# Side-chain edits in a minibinder for a hemerythrin-like protein

The surface covered by the binder was a largely helical face of a hemerythrin-like domain-containing protein from Oxalobacteraceae, where aromatic and aliphatic side chains lie among glutamines and a lysine. All structures and changes in binding described here were computed, and none was checked by experiment.

Target sequence: MEQIFPQPNLSLGIIEMDKAHKVLMREIMSLMQVPNFEFVRRLPHLVELLEMDFRIEEQLMESMDYPELRAHREQHAGLLGAMHQALAKAMNGDYQLPRQVLNMLPQWLLWHLVKMDAPFVKALKIAGAKPINHLVFKPEQQSEKHPHHIGHVR

Starting binder, 89 residues: QIKDLKKLLKKIVEEFEKKMDDDDDDSVDDAIKYFRKNLKSFGFSKDFRKEIASFLRKNLKFFREAKKFGLGFGPDDVIDEFDFLFVDN

This is the structural model for those sequences.
Amino acid sequence: MEQIFPQPNLSLGIIEMDKAHKVLMREIMSLMQVPNFEFVRRLPHLVELLEMDFRIEEQLMESMDYPELRAHREQHAGLLGAMHQALAKAMNGDYQLPRQVLNMLPQWLLWHLVKMDAPFVKALKIAGAKPINHLVFKPEQQSEKHPHHIGHVR
Amino acid sequence: QIKDLKKLLKKIVEEFEKKMDDDDDDSVDDAIKYFRKNLKSFGFSKDFRKEIASFLRKNLKFFREAKKFGLGFGPDDVIDEFDFLFVDN
Repeated sequence: MEQIFPQPNLSLGIIEMDKAHKVLMREIMSLMQVPNFEFVRRLPHLVELLEMDFRIEEQLMESMDYPELRAHREQHAGLLGAMHQALAKAMNGDYQLPRQVLNMLPQWLLWHLVKMDAPFVKALKIAGAKPINHLVFKPEQQSEKHPHHIGHVR
Repeated sequence: QIKDLKKLLKKIVEEFEKKMDDDDDDSVDDAIKYFRKNLKSFGFSKDFRKEIASFLRKNLKFFREAKKFGLGFGPDDVIDEFDFLFVDN
């Protein structure tokens, strides 16, 4: 491992996003240390955590008509594709590639936070913090946003 | 200072991208050697130079692996990550 000075700060100041990132990082680090049988058993849960985190981010970005939402979705889809491939390999008893993908996740998450989430948080500050309530209360389903968002993408 | 450091970082990542086409496992070490030599003229402390070299090494290794798995990651992402970790905070 390496140190980065200053220390990496995963907090964006948005409670629900910070909570999701903490849960996700904890599961990633735990999976790095377990034997293969437990790794295979728990890997589907990690995929679900990633999907939930990405869904929360995308829903918040949709609520603001954030112009970079499509790019975020594409990057999310890329990682989830790699994770599903890793899961399939692990279920067939091939642990090397899945462990390699797992080892990339902390760096990928930091890059994703830096590239996507930090600029988005700056946009939230300019708009005034209203989207925090949308993150906590998302009564509508994700699919309702597709037609509305497609017509609004700049 | 920092602007010049970012220019050096971007140059190194771009040159690494051109050279990482296959099995050049030593290319990370070569890039880091080049970086450390050029970094000496910047006036940063020895500890900071060590940390930023570690940052670059981590990102070059990640860049190579990310390409294998089809994960989008390029030189601009490294610079954005540097800004977040060392400049914007």

In the starting model, binder helix 3 crossed the target's L97, V101, M104, Q107 and W108. The following loop reached target L79, W108 and W111, and helix 4 lay along the stretch from L110 to K115. Each mutant was made from the best design so far and compared with it. All edited positions belong to the binder.

## 1. Position 54

The mutant with S to G at position 54 ranked better and became the best design so far. Neither residue at this site in helix 3 kept in touch with the target, but the binder's F62 and L71 both gained contact with target W111. Glycine may have let the helix settle differently, although any such effect was indirect.

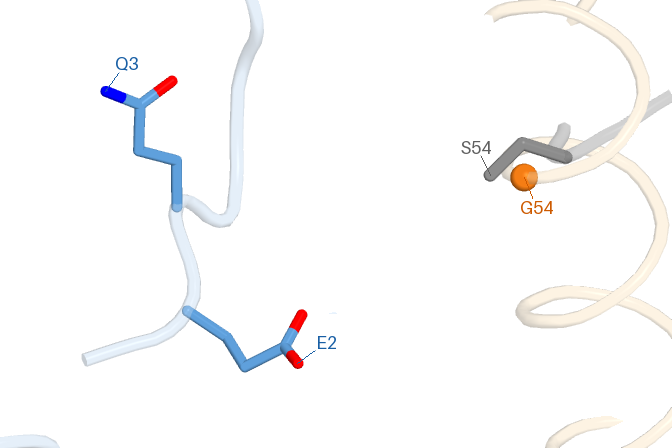
S to G at position 54 is shown with target E2 and Q3, with the old side chain in gray, the new one in orange and target residues in blue. Throughout, dashed lines are the polar contacts of just the one model drawn; the discussion ignores those that don't recur across predictions.

## 2. Positions 62, 69 and 81

With F to K at position 62, F to R at position 69 and E to D at position 81, binding was far less likely by the model, which could not place the binder reliably. F62 had rested against target M104, Q107, W108 and W111, F69 against A82, L97, V101 and M104, and E81 against L110 and V114. Putting charges in place of both rings probably suited these mostly nonpolar patches poorly, but no edit was isolated.

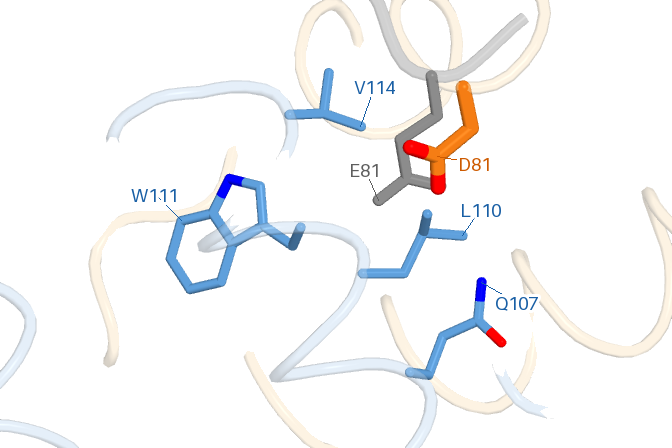
E to D at position 81 is shown with target Q107, L110, W111 and V114, with the mutant laid onto the earlier design's pose.

## 3. Positions 77, 81 and 84

Three edits in helix 4, D to W at position 77, E to M at position 81 and F to M at position 84, ranked far worse and left no dependable model of the complex. D77 had formed a hydrogen bond to target W111 and a salt bridge to K115, which tryptophan could not reproduce. F84 had covered target L10, L113 and V114. Either loss could have contributed.

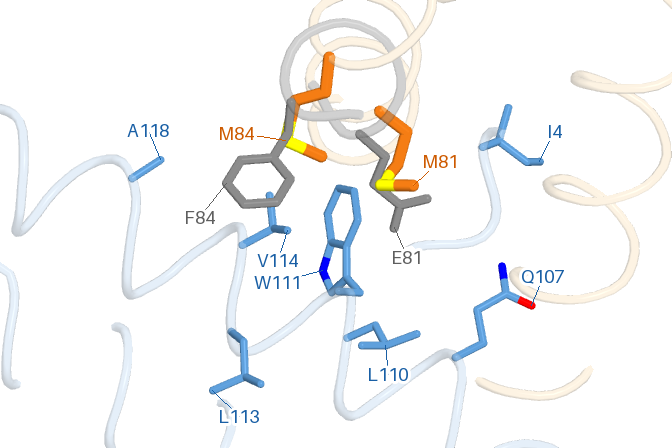
F to M at position 84 and E to M at position 81 are shown near target L110, W111, L113 and V114.

## 4. Positions 65, 81 and 85

The mutant combining E to D at position 65, E to M at position 81 and L to M at position 85 was predicted to bind more tightly, and all three edits were carried forward. D65 kept its predecessor's contact with target M104 and added a hydrogen bond to Q100. M81 reached target W111 as well as L110 and V114, a setting that plausibly suits a nonpolar chain better than a carboxylate. M85 only grazed target L110, where leucine had made firmer contact. The gain could not be assigned to one edit, but M81 was evidently tolerated with D77 and F84 intact.

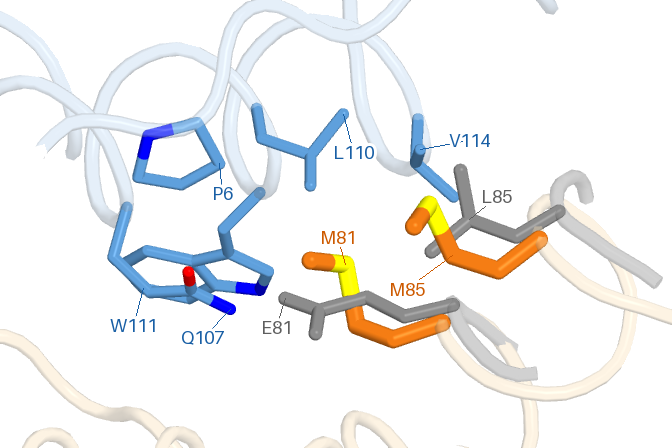
E to M at position 81 and L to M at position 85 are shown with target P6, Q107, L110, W111 and V114.

## 5. Position 62

Weaker binding was predicted for F to M at position 62. Methionine still met target M104, Q107 and W108 but no longer reached W111, and the binder's F69 and F84 lost touch with target A82 and L113, respectively. Since this edit stood alone, it suggested that a flexible nonpolar chain could not fully replace the broad ring.

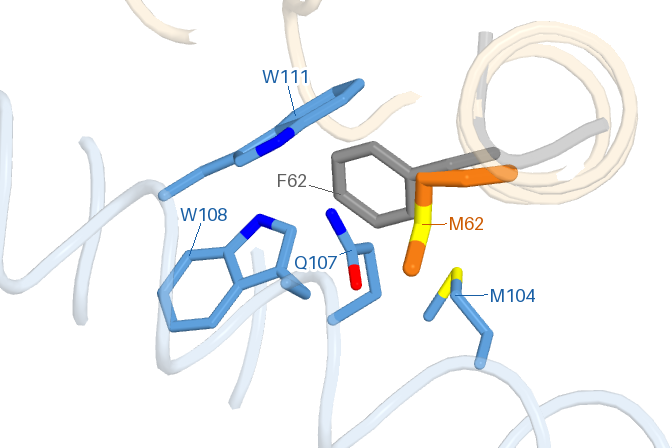
F to M at position 62 is shown with target M104, Q107, W108 and W111.

## 6. Positions 68, 69 and 85

Together, K to S at position 68, F to M at position 69 and M to Y at position 85 ranked worse. The short serine lost lysine's hydrogen bond to target Q100, while M69 gave up the ring's contacts with A82 and L97. Y85 did settle against target L110, but the binder shifted, and its N59 and D77 lost their hydrogen bonds to target Q107 and W111. These losses may have outweighed the contacts gained.

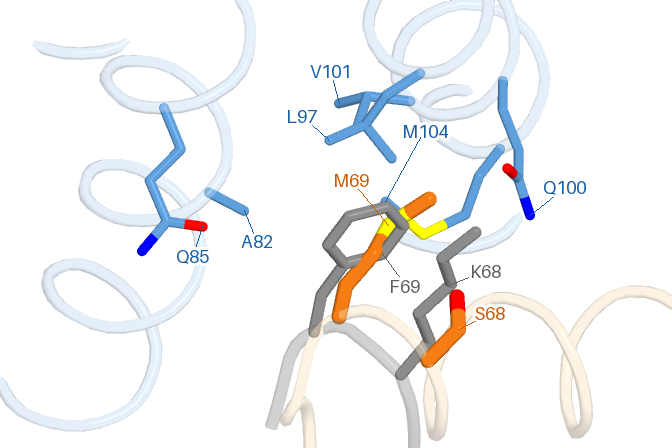
F to M at position 69 and K to S at position 68 are shown with target A82, Q85, L97, Q100, V101 and M104.

## 7. Positions 62 and 87

F to H at position 62, paired with V to L at position 87, made binding far less likely by the model. Histidine stayed against target Q107, W108 and W111 but lost M104. The binder moved, breaking the hydrogen bonds from its D65 to target Q100 and its D77 to W111. Position 87 had no lasting target contact in either form, so the smaller, more polar ring was the likelier cause.

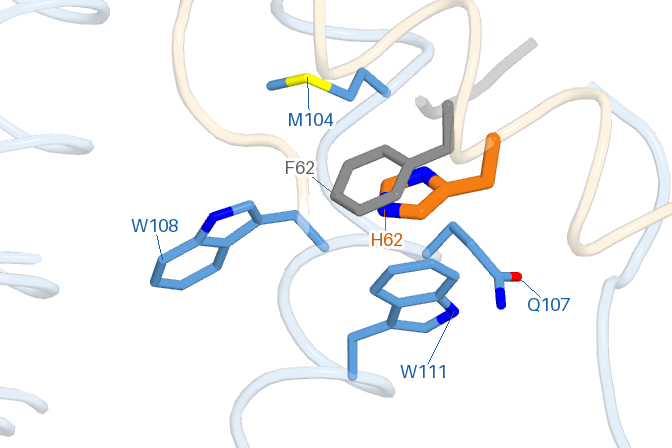
F to H at position 62 is shown with target M104, Q107, W108 and W111.

## 8. Positions 81 and 85

The mutant carrying M to R at both positions 81 and 85 ranked far worse. M81 had sat against target L110, W111 and V114, whereas R81 only brushed I4, P6, Q107 and W111, and R85 held no contact. The binder shifted and lost the salt bridge between its D80 and target K115. Two positive charges were probably ill suited to a nonpolar patch bordered by a lysine.

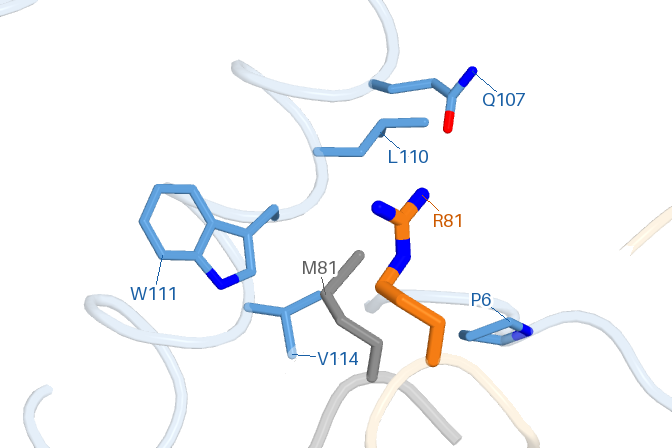
M to R at position 81 is shown with target P6, Q107, L110, W111 and V114.

## 9. Positions 62, 73 and 80

For F to E at position 62, F to L at position 73 and D to T at position 80, the ranking was far worse, and the model found no convincing bound arrangement. The edits removed two rings that had touched target W111, along with an acid paired with K115. Burying glutamate beside tryptophans would be costly, although its share of the outcome was unknown.

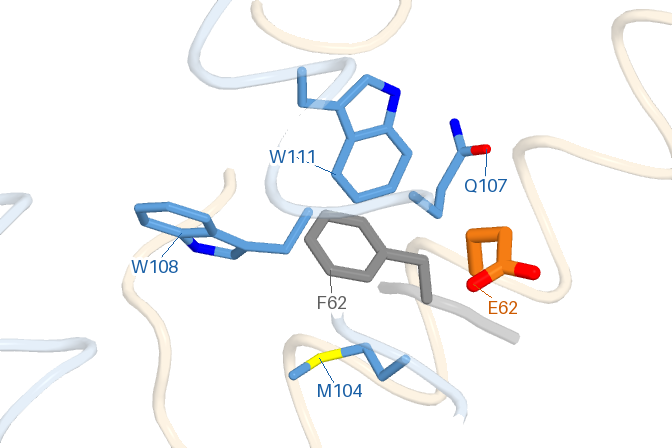
F to E at position 62 is shown with target M104, Q107, W108 and W111.

## 10. Positions 59 and 72

Much weaker binding was predicted with N to V at position 59 and G to Y at position 72. Valine could not make asparagine's hydrogen bond to target Q107 and instead touched I4. In the loop, glycine had skimmed target W111, but tyrosine found no stable partner. The binder moved, and its D65 and K68 lost their hydrogen bonds to target Q100. Either the missing amide or reduced backbone freedom in the loop could have been responsible.

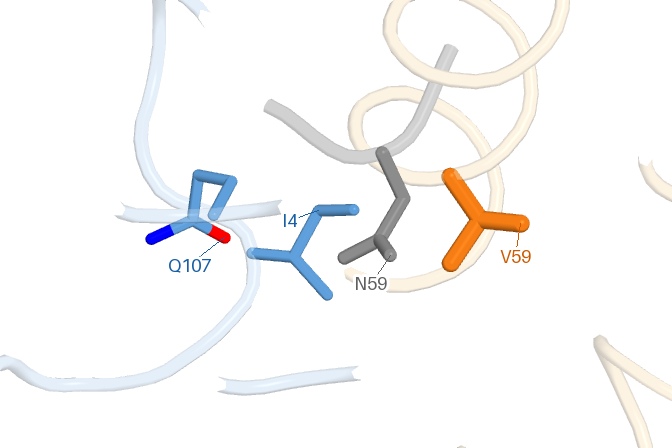
N to V at position 59 is shown with target I4 and Q107.

## 11. Positions 30 and 81

D to E at position 30 with M to V at position 81 ranked worse. Position 30, in helix 2, stayed clear of the target. V81 retained target W111 and V114 but lost L110, and the shifted binder no longer made the hydrogen bond from its D65 to target Q100. Valine's shorter reach and lower helix propensity offered a plausible explanation.

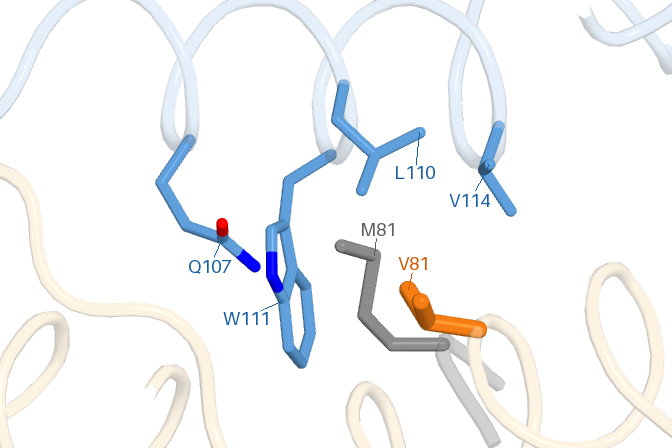
M to V at position 81 is shown with target Q107, L110, W111 and V114.

## 12. Positions 65 and 69

Predicted binding was about the same after D to V at position 65 and F to Y at position 69, and the edits were not kept. V65 lay against target Q100 and M104 without a hydrogen bond. Y69 retained target A82 and V101 but lost L97, Q100 and M104. The contacts did not explain why these losses cost so little.

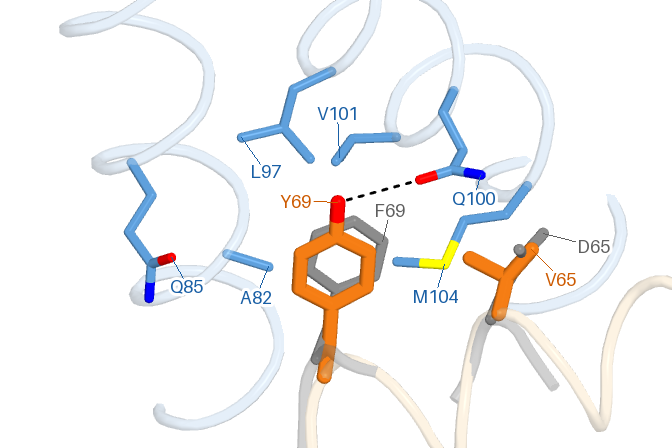
F to Y at position 69 and D to V at position 65 are shown with target A82, Q85, L97, Q100, V101 and M104.

## 13. Positions 65 and 71

The pair D to R at position 65 and L to H at position 71 was far less likely to bind by the model, and its placement was uncertain. D65 had bonded to target Q100, while L71 had nestled against G78 and M104. Because valine had been tolerated at 65, arginine's bulk and charge or histidine's polarity seemed likelier causes than loss of the hydrogen bond alone.

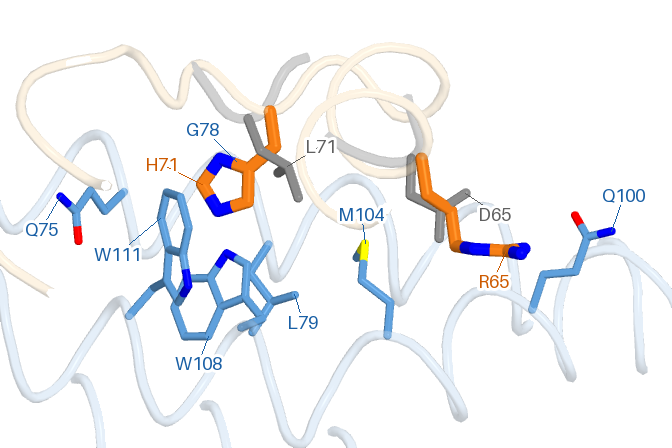
L to H at position 71 and D to R at position 65 are shown near target G78, L79, Q100, M104 and W108.

## 14. Position 62

On its own, F to V at position 62 ranked far worse. Valine touched target Q107 and W111 but lost M104 and W108, and the binder shifted. The penalty exceeded that for methionine, suggesting that this site needed size as well as nonpolar character.

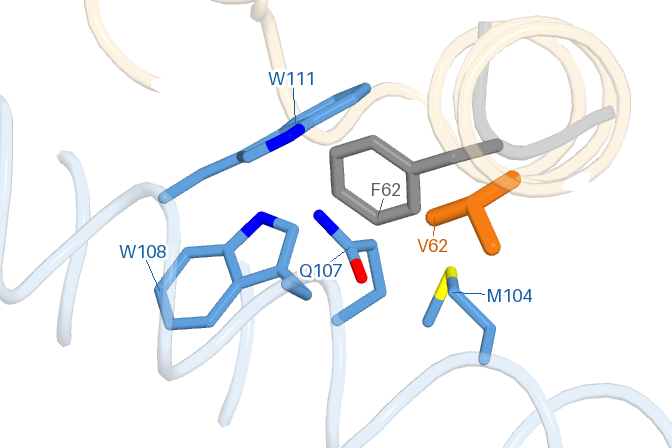
F to V at position 62 is shown with target M104, Q107, W108 and W111.

## 15. Positions 13 and 21

With V to A at position 13 and D to K at position 21, tighter binding was predicted, and both edits were kept. Neither position, in helix 1 and the following loop respectively, had a steady target contact before or after. The binder's nearby D23, however, gained a hydrogen bond to target Q100. Altered helix packing or loop charge may have repositioned it.

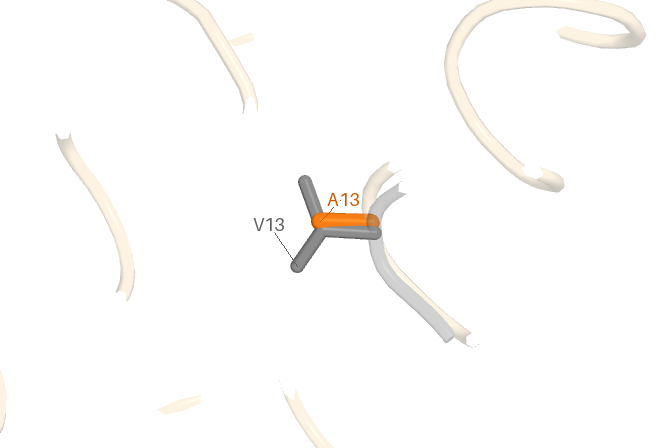
V to A at position 13 is shown, with no target residue close enough to be drawn.

## The final design and the target's preferences

The best design overall came from mutant 15 and ranked far better than the start, with a confidently predicted interface. It carried A13, K21, G54, D65, M81 and M85.

Final sequence: QIKDLKKLLKKIAEEFEKKMKDDDDDSVDDAIKYFRKNLKSFGFSKDFRKEIAGFLRKNLKFFRDAKKFGLGFGPDDVIDMFDFMFVDN

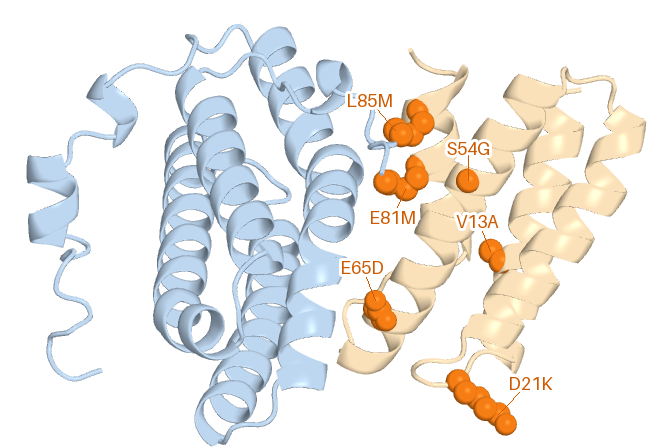
The final complex is shown with the target in pale blue, the binder in pale orange and side chains differing from the start as orange spheres.

The predictions favored a nonpolar core with polar contacts around it. The clearest preference was for phenylalanine at binder position 62, spanning target M104, Q107, W108 and W111. Evidence elsewhere at the interface came from combined edits and was less certain. It favored an aromatic ring at 69 near target A82 and V101, and a long nonpolar chain at 81 across L110, W111 and V114. The binder's L71, F73 and F84 completed the core.

Around this core, the favored design joined binder N59 to target Q107, D77 to W111, and both D77 and D80 to K115. Target Q100 formed hydrogen bonds with binder D23, D65 and K68, although valine at 65 was tolerated alongside Y69. The predictions argued against smaller or polar residues at 62, charges on the nonpolar patches, and combinations that removed the acids facing target K115.